# Nanobody substitutions against an Enterococcus NifU domain protein

The target is the NIF system FeS cluster assembly NifU N-terminal domain-containing protein from Enterococcus.

Target sequence: MKRIKDLQELVSYFSEDKTFIHDGYYRIRILDKETIELAFLVAGPCGDTLVHPQITVTLTESSALAIKLIDMYVTPPLFLTREESNKQEIDQQLDKLIEKFINIKNKNTTYS

Starting nanobody, numbered sequentially: EVQLVESGGGLVQAGGSLRLSCVASGITLGDNALAWYRQPPGNERDWVATIFDGSTNYADSVKGRFTVSRDNAKNTLYLQMNSLEPEDTATYYCWDYDYDIWGQGTLVTVSS

Here is the predicted structure of the unmutated complex.
């Protein structure tokens, strides 16, 4: 499955501590054997950083499912927990975030 | 056995102050978003305030009057409410994003 392979490669490349790369902060945390957390973060108005977004992903041998999403850069903050009514939206957000991580990884190797 | 318990609600005159507490038991309060919501009588539950990674966000209607904070040593989330208005009358709920659990609520009534 392409999404799982992409995520496995990203996990090996990105740090669990947020790291500034080009346009913002990137981090991937391994929460347990089957759960990872991807986050893109931007500078907030008070000198803090805000997730935009952070997505929790459950991995199986055959699937990678976005189960939770948080976005603190919007007002009100967006909190999604995967359910039938929003599963297409949360999966689209995961695909966009994965693409963003892949693109920034490729830019980082190009500038070496 | 895992639960969030709100307290500190009650009857207060407009202009008054209250401090709400939300104590977690059976778990440690999550490292991701913790939030306060409120449900005015006969209305839907509305977002009030969020604390996440040291940053706080507030609904426009409470900004400058309410302060959210946490005390990790006491495993407690707080909402300091100042300059209360009759429109703040609601049942207030705390919510932990990591566990997707809600407290039972504490009623705040602001009389004019």
């Amino acid at each position: 499955m392409k999404r799982i392979k992409d995520l496995q490669e990203l996990v090996s490349y990105f740090s669990e501590d947020k790291t500034f790369i080009h346009d913002g902060y990137y981090r991937i945390r391994i929460l347990d054997k089957e759960t990872i957390e991807l986050a893109f973060l931007v500078a907030g108005p008070c000198g803090d950083t805000l997730v935009h977004p952070q997505i929790t992903v459950t991995l199986t041998e055959s699937s990678a499912l976005a189960i939770k999403l948080i976005d603190m850069y919007v007002t009100p903050p967006l909190f999604l927990t995967r359910e039938e009514s929003n599963k297409q939206e949360i999966d689209q957000q995961l695909d966009k975030l994965i693409e963003k991580f892949i693109n920034i990884k490729n830019k980082n190797t190009t500038y070496s | 056995e895992v639960q969030l318990v709100e307290s500190g609600g009650g009857l207060v005159q407009a202009g008054g102050s209250l401090r709400l507490s939300c104590v977690a038991s059976g778990i440690t309060l999550g490292d991701n978003a913790l939030a306060w919501y409120r449900q005015p009588p006969g209305n839907e539950r509305d977002w009030v305030a969020t604390i996440f990674d040291g940053s706080t966000n507030y609904a426009d209607s409470v900004k400058g009057r309410f302060t959210v904070s946490r005390d990790n040593a006491k495993n407690t989330l707080y909402l300091q409410m100042n300059s209360l208005e009759p429109e703040d009358t609601a049942t207030y709920y705390c919510w932990d994003y990591d566990y997707d659990i809600w407290g039972q609520g504490t009623l705040v009534t602001v009389s004019s």

All structures and binding effects described here are computed predictions, and none has been measured.

## Round 1: A to V at position 33

Changing A to V at position 33, in CDR1, leaves predicted affinity essentially unchanged. Both side chains rest against target F79, so the extra bulk finds no new partner. Nearby hydrogen bonds rearrange without net benefit, and the starting design remains the parent.

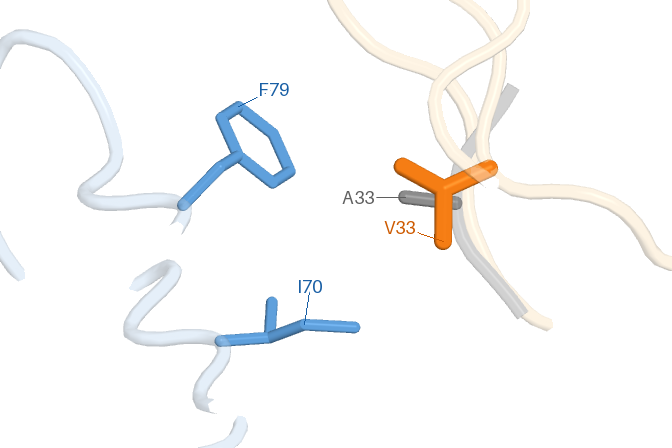
A to V at binder position 33 beside target I70 and F79, with the old side chain gray, the new one orange and target residues blue. Dashes in these pictures mark polar contacts in a single prediction; the discussion ignores those that don't recur across predictions.

## Round 2: Y to L at position 97

Predicted binding is weaker with Y to L at position 97, in CDR3. The parent's tyrosine lies against target K68, L69, I70 and F79 and hydrogen-bonds to K68 and the L69 backbone. The leucine variant cannot be placed reliably, suggesting that hydrophobicity alone does not replace a broad ring here.

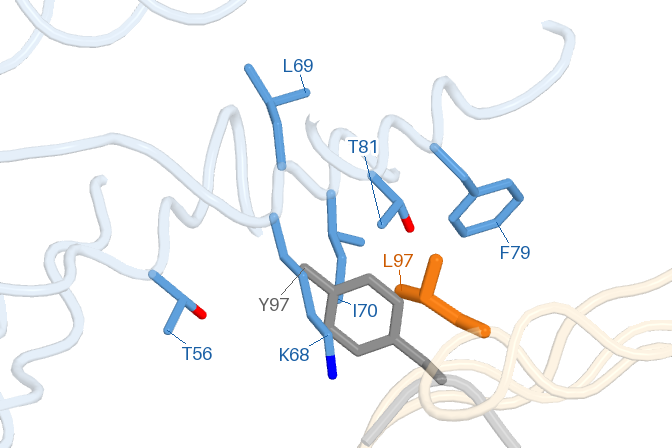
Y to L at binder position 97, near target K68, L69, I70 and F79.

## Round 3: Y to S at position 99

Substituting Y to S at position 99, in CDR3, has little effect on predicted affinity. The tyrosine only grazes target K68, and serine makes no lasting contact. This ring appears dispensable, but the parent is retained.

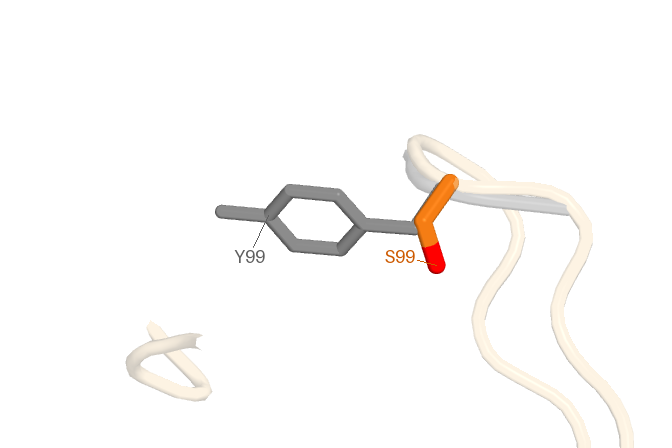
Y to S at binder position 99, with the old binder laid onto the new pose and no target residue close enough to draw.

## Round 4: N to L at position 57, D to P at position 100

With N to L at position 57 in CDR2 and D to P at position 100 in CDR3, predicted binding stays about level. Leucine trades a hydrogen bond to the target M72 backbone for nonpolar contact with that residue. Proline gives up only marginal contacts with target K68 and T81. Neither is carried forward.

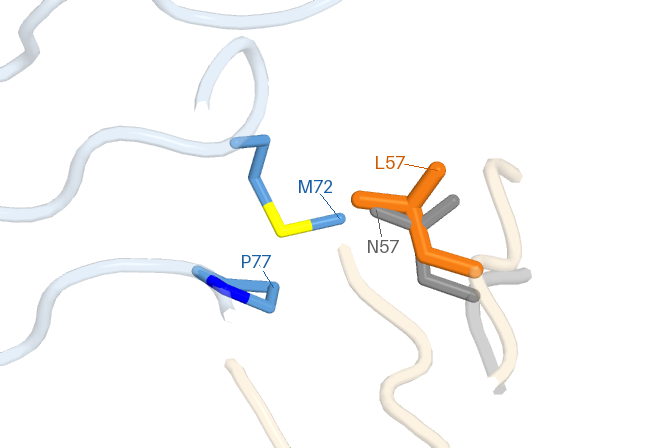
N to L at binder position 57, near target M72 and P77.

## Round 5: N to Y at position 32

Predicted affinity is similar after N to Y at position 32, in CDR1. The asparagine hydrogen-bonds to target Q54, but the variant's placement is uncertain, so contacts cannot explain the result. The parent stands.

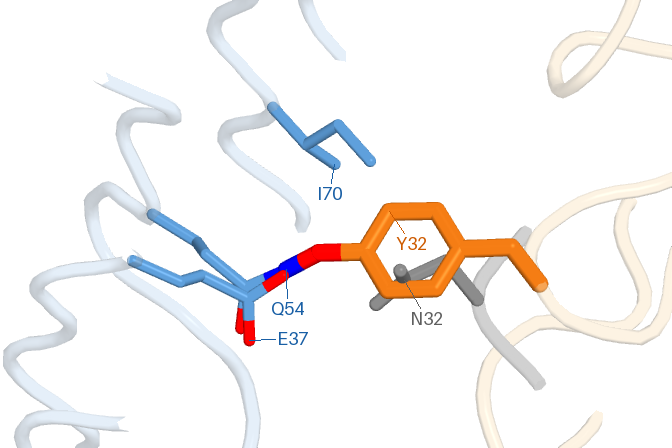
N to Y at binder position 32, near target E37, Q54 and I70.

## Round 6: W to I at position 95, Y to M at position 97

Combining W to I at position 95 with Y to M at position 97 lowers predicted affinity. Both CDR3 rings contact target F79 in the parent, and without them no dependable binding geometry emerges. Lost aromatic packing is a plausible cause, though the two effects cannot be separated.

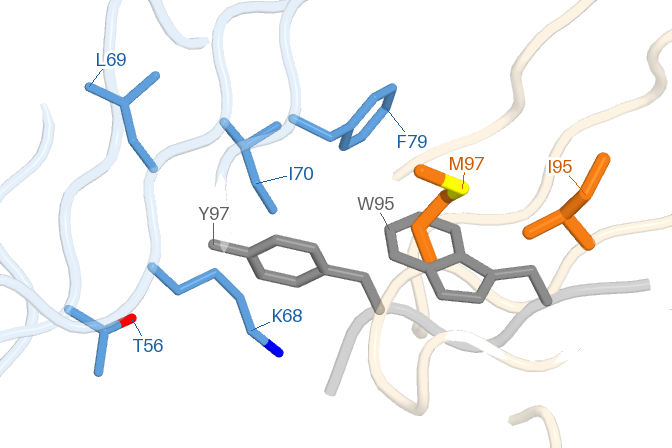
W to I at binder position 95 and Y to M at 97, near target K68, L69, I70 and F79.

## Round 7: T to D at position 50, N to Q at position 57

The CDR2 pair T to D at position 50 and N to Q at position 57 gives weaker predicted binding. The original threonine touches target M72, and the asparagine bonds to its backbone. The variant's pose is unresolved, but a carboxylate beside methionine may be costly to desolvate.

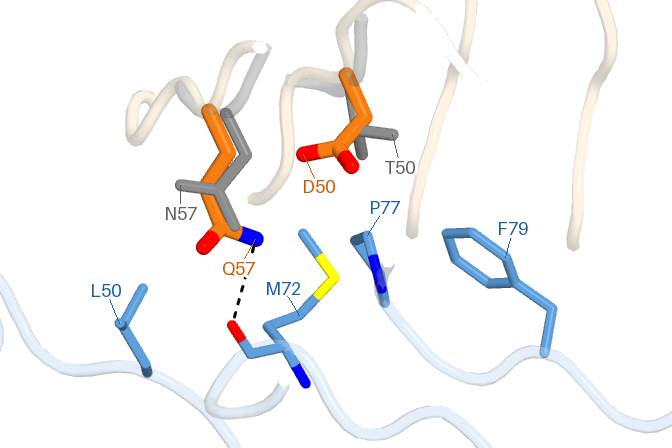
T to D at binder position 50 and N to Q at 57, near target L50, M72, P77 and F79.

## Round 8: S to R at position 55

Predicted affinity decreases with S to R at position 55, in CDR2. Serine sits against target D48 and hydrogen-bonds to it. Although arginine complements that charge, the variant finds no reliable placement, perhaps because the site suits a small side chain.

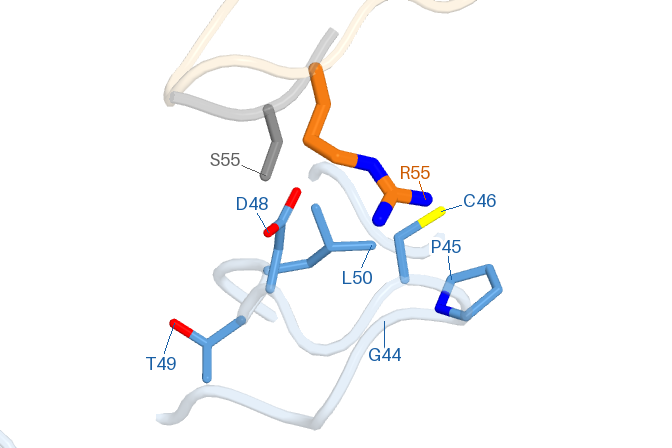
S to R at binder position 55, near target D48, T49 and L50.

## Round 9: Y to D at position 97, D to Y at position 100

Making Y to D at position 97 together with D to Y at position 100 weakens predicted binding. The modelled complex is too uncertain to assign contacts. Binder D100 is peripheral in the parent, so replacing the ring against target I70 and F79 with a charge is the likelier cause.

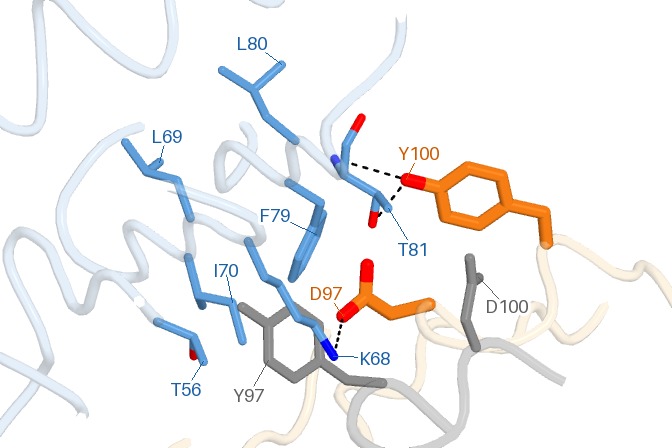
Y to D at binder position 97 and D to Y at 100, near target K68, I70, F79 and T81.

## Round 10: T to D at position 50, Y to Q at position 97

Predicted affinity is lower for T to D at position 50 plus Y to Q at position 97. Both put strongly polar groups where the parent meets nonpolar target residues, M72 for the first and I70 and F79 for the second. That mismatch may explain why no clear pose forms.

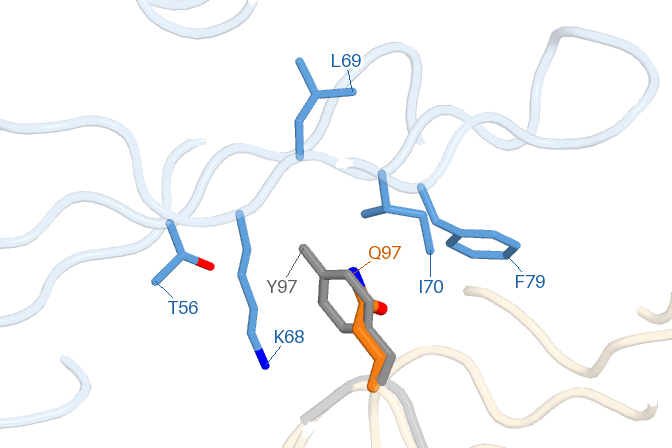
Y to Q at binder position 97 near target K68, I70 and F79, with the variant laid onto the earlier design's pose.

## Round 11: S to D at position 55, D to E at position 100

Pairing S to D at position 55 with D to E at position 100 decreases predicted affinity. The variant's position on the target is uncertain. The change at 100 is conservative and peripheral, whereas aspartate at 55 replaces a hydrogen-bond partner of target D48 with a like charge that probably repels it.

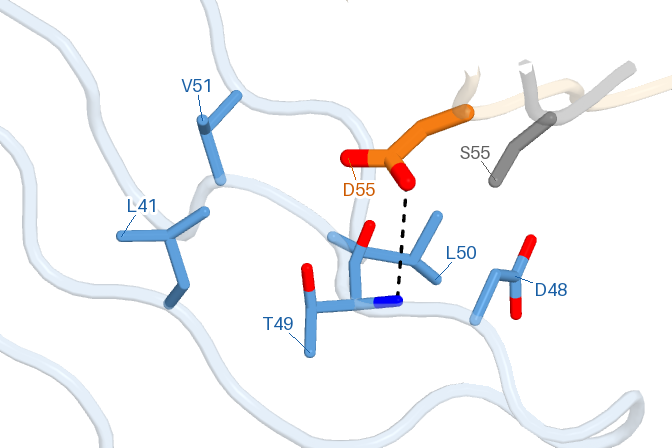
S to D at binder position 55, near target D48, T49, L50 and V51.

## Round 12: N to K at position 57

Predicted binding is much stronger with N to K at position 57. Asparagine bonds only to the target M72 backbone. Lysine lies along M72 and hydrogen-bonds to the backbones of target M72, Y73 and V74, as well as to T75. Its long chain apparently delivers an ammonium group to the loop's carbonyl oxygens, something the leucine and glutamine tried earlier cannot offer.

Elsewhere, binder D53 gains a salt bridge with target R27, while binder N32 and A33 lose their contacts. This variant becomes the parent.

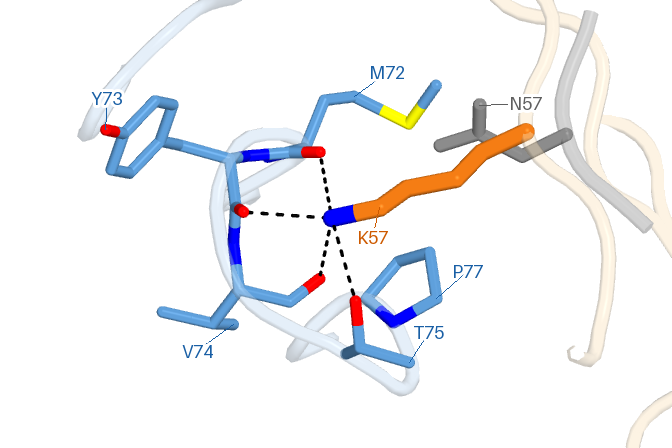
N to K at binder position 57, beside target M72, Y73, V74 and T75.

## Round 13: D to G at position 31, Y to F at position 97

With D to G at position 31 in CDR1 and Y to F at position 97, predicted affinity increases. Neither residue at 31 contacts the target consistently. Phenylalanine keeps the ring against target K68, I70, F79 and L80 while giving up hydrogen bonds to the L69 and L80 backbones, so the hydroxyl appears unnecessary. Binder A33 and T50 gain contact with target F79. Neither substitution can be credited alone, and both enter the parent.

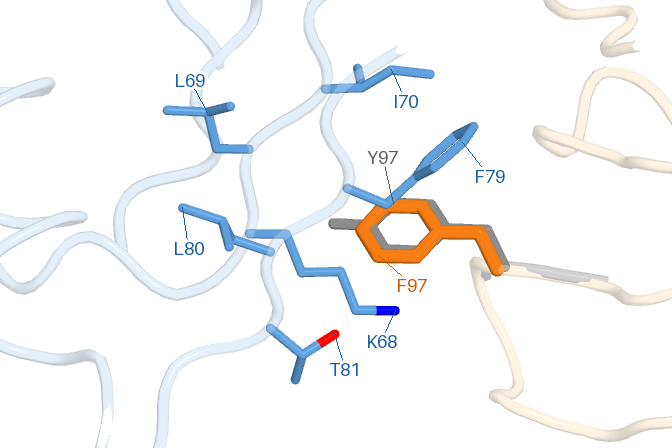
Y to F at binder position 97, beside target K68, I70, F79 and L80.

## Round 14: S to I at position 55, F to V at position 97

Predicted affinity is far lower after S to I at position 55 and F to V at position 97. Isoleucine still touches target D48 and also reaches L50. Valine, however, retains only target F79, losing K68, I70 and L80. This shrunken contact surface probably accounts for much of the decline.

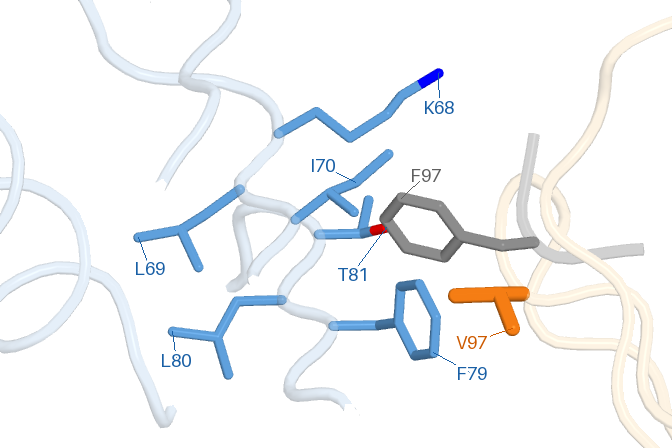
F to V at binder position 97, near target K68, I70, F79 and L80.

## Round 15: F to H at position 52, F to H at position 97

Introducing F to H at both position 52 in CDR2 and position 97 weakens predicted binding. Binder H52 keeps contact with target V51, I70 and M72 and adds a hydrogen bond to Q54. Binder H97 keeps only target F79, suggesting that a smaller, polar ring covers this patch poorly. New salt bridges from binder D53 to target R27 and R29 do not compensate.

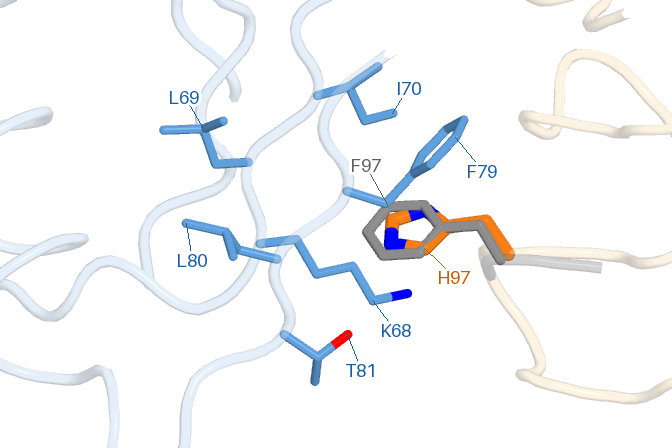
F to H at binder position 97, near target K68, I70, F79 and L80.

## Round 16: F to L at position 52, D to R at position 98

Predicted affinity is higher with F to L at position 52 and D to R at position 98, in CDR3. Leucine preserves nonpolar contact with target V51, I70 and M72, dropping Q54. Arginine keeps the main-chain hydrogen bond to target K68, so no direct contact explains a benefit from reversing the charge.

Binder D53 forms salt bridges with target R27 and R29, and binder S55 bonds to the target T49 backbone. A smaller residue at 52 may let CDR2 settle, since these contacts also appear with histidine there. Both substitutions are carried forward.

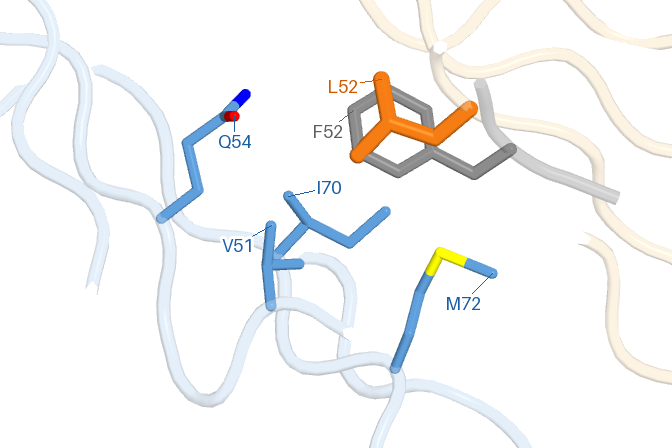
F to L at binder position 52, beside target V51, Q54, I70 and M72.

## Round 17: S to Y at position 55, F to I at position 97

S to Y at position 55 combined with F to I at position 97 makes predicted binding much weaker. No trustworthy pose remains. Tyrosine may crowd the site at target D48 and T49, while isoleucine probably cannot span target K68, L69, I70, F79 and L80 as phenylalanine does.

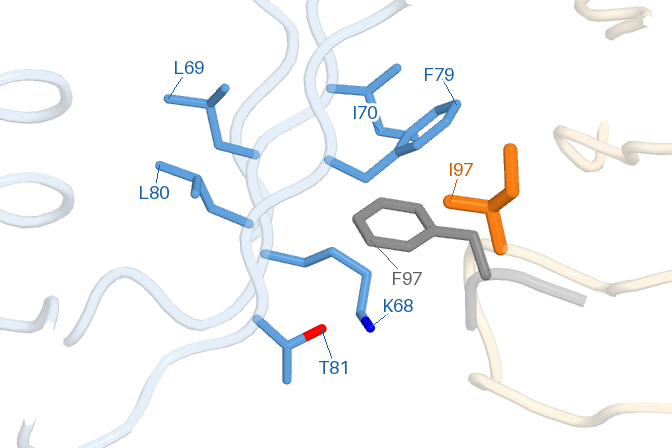
F to I at binder position 97, near target K68, L69, I70, F79 and L80.

## Round 18: A to F at position 33, F to L at position 97

Predicted affinity decreases sharply with A to F at position 33 and F to L at position 97. The parent's alanine only brushes target I70 and F79, and the variant cannot be positioned with confidence. A ring at 33 apparently does not make up for the one removed from 97, consistent with round 2.

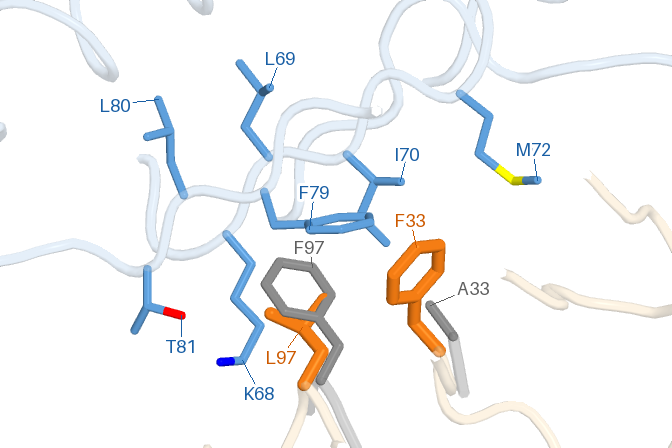
A to F at binder position 33 and F to L at 97, near target I70, M72, F79 and L80.

## Round 19: D to Q at position 53, T to I at position 56

The CDR2 substitutions D to Q at position 53 and T to I at position 56 lower predicted affinity. Neutral glutamine loses the salt bridges to target R27 and R29 and merely grazes R29. Isoleucine loses the main-chain hydrogen bond to target D48. Either loss could contribute, and the parent is kept.

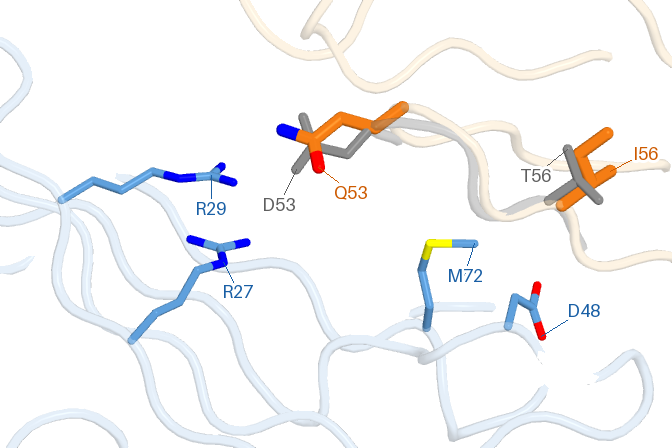
D to Q at binder position 53 and T to I at 56, near target R27, R29, D48 and M72.

## Final design and what the target favors

The round 16 design is the best overall, with much stronger predicted binding than the start and a confidently modelled interface. It carries G31, L52, K57, F97 and R98.

Final sequence: EVQLVESGGGLVQAGGSLRLSCVASGITLGGNALAWYRQPPGNERDWVATILDGSTKYADSVKGRFTVSRDNAKNTLYLQMNSLEPEDTATYYCWDFRYDIWGQGTLVTVSS

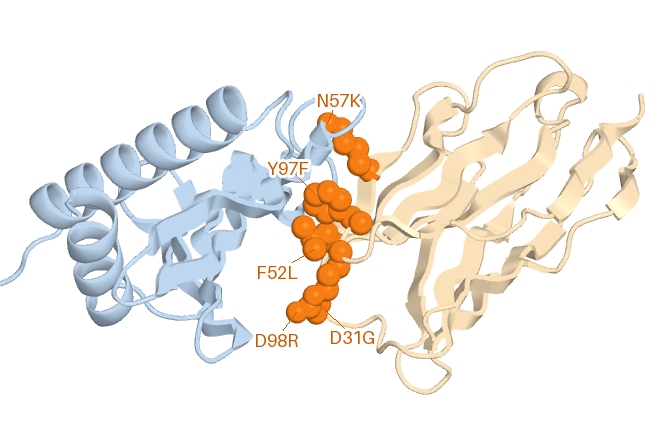
The whole final complex, with the target pale blue, the binder pale orange and side chains that differ from the start as orange spheres.

The predictions favor lysine at binder position 57, bonding to the target loop from M72 to T75. This is the only improvement isolated to a single substitution. They also favor phenylalanine or tyrosine at 97, covering the target strands around I70 and F79.

Around these anchors, binder L52 supplies a nonpolar side chain for target V51, I70 and M72, and binder T50 and W95 meet target F79. Framework W47, never varied, rests on target P76 and P77. At the polar edge, the models favor acidic binder D53 facing target R27 and R29, with small binder S55 and T56 beside target D48. Binder position 98 bonds to target K68 through its main chain with either charge.

The predictions argue against aliphatic or strongly polar residues, including histidine, at 97, and against bulky or charged ones at 55. Aspartate at 50 and loss of the charge at 53 also look unfavorable, although both were tested only alongside other substitutions.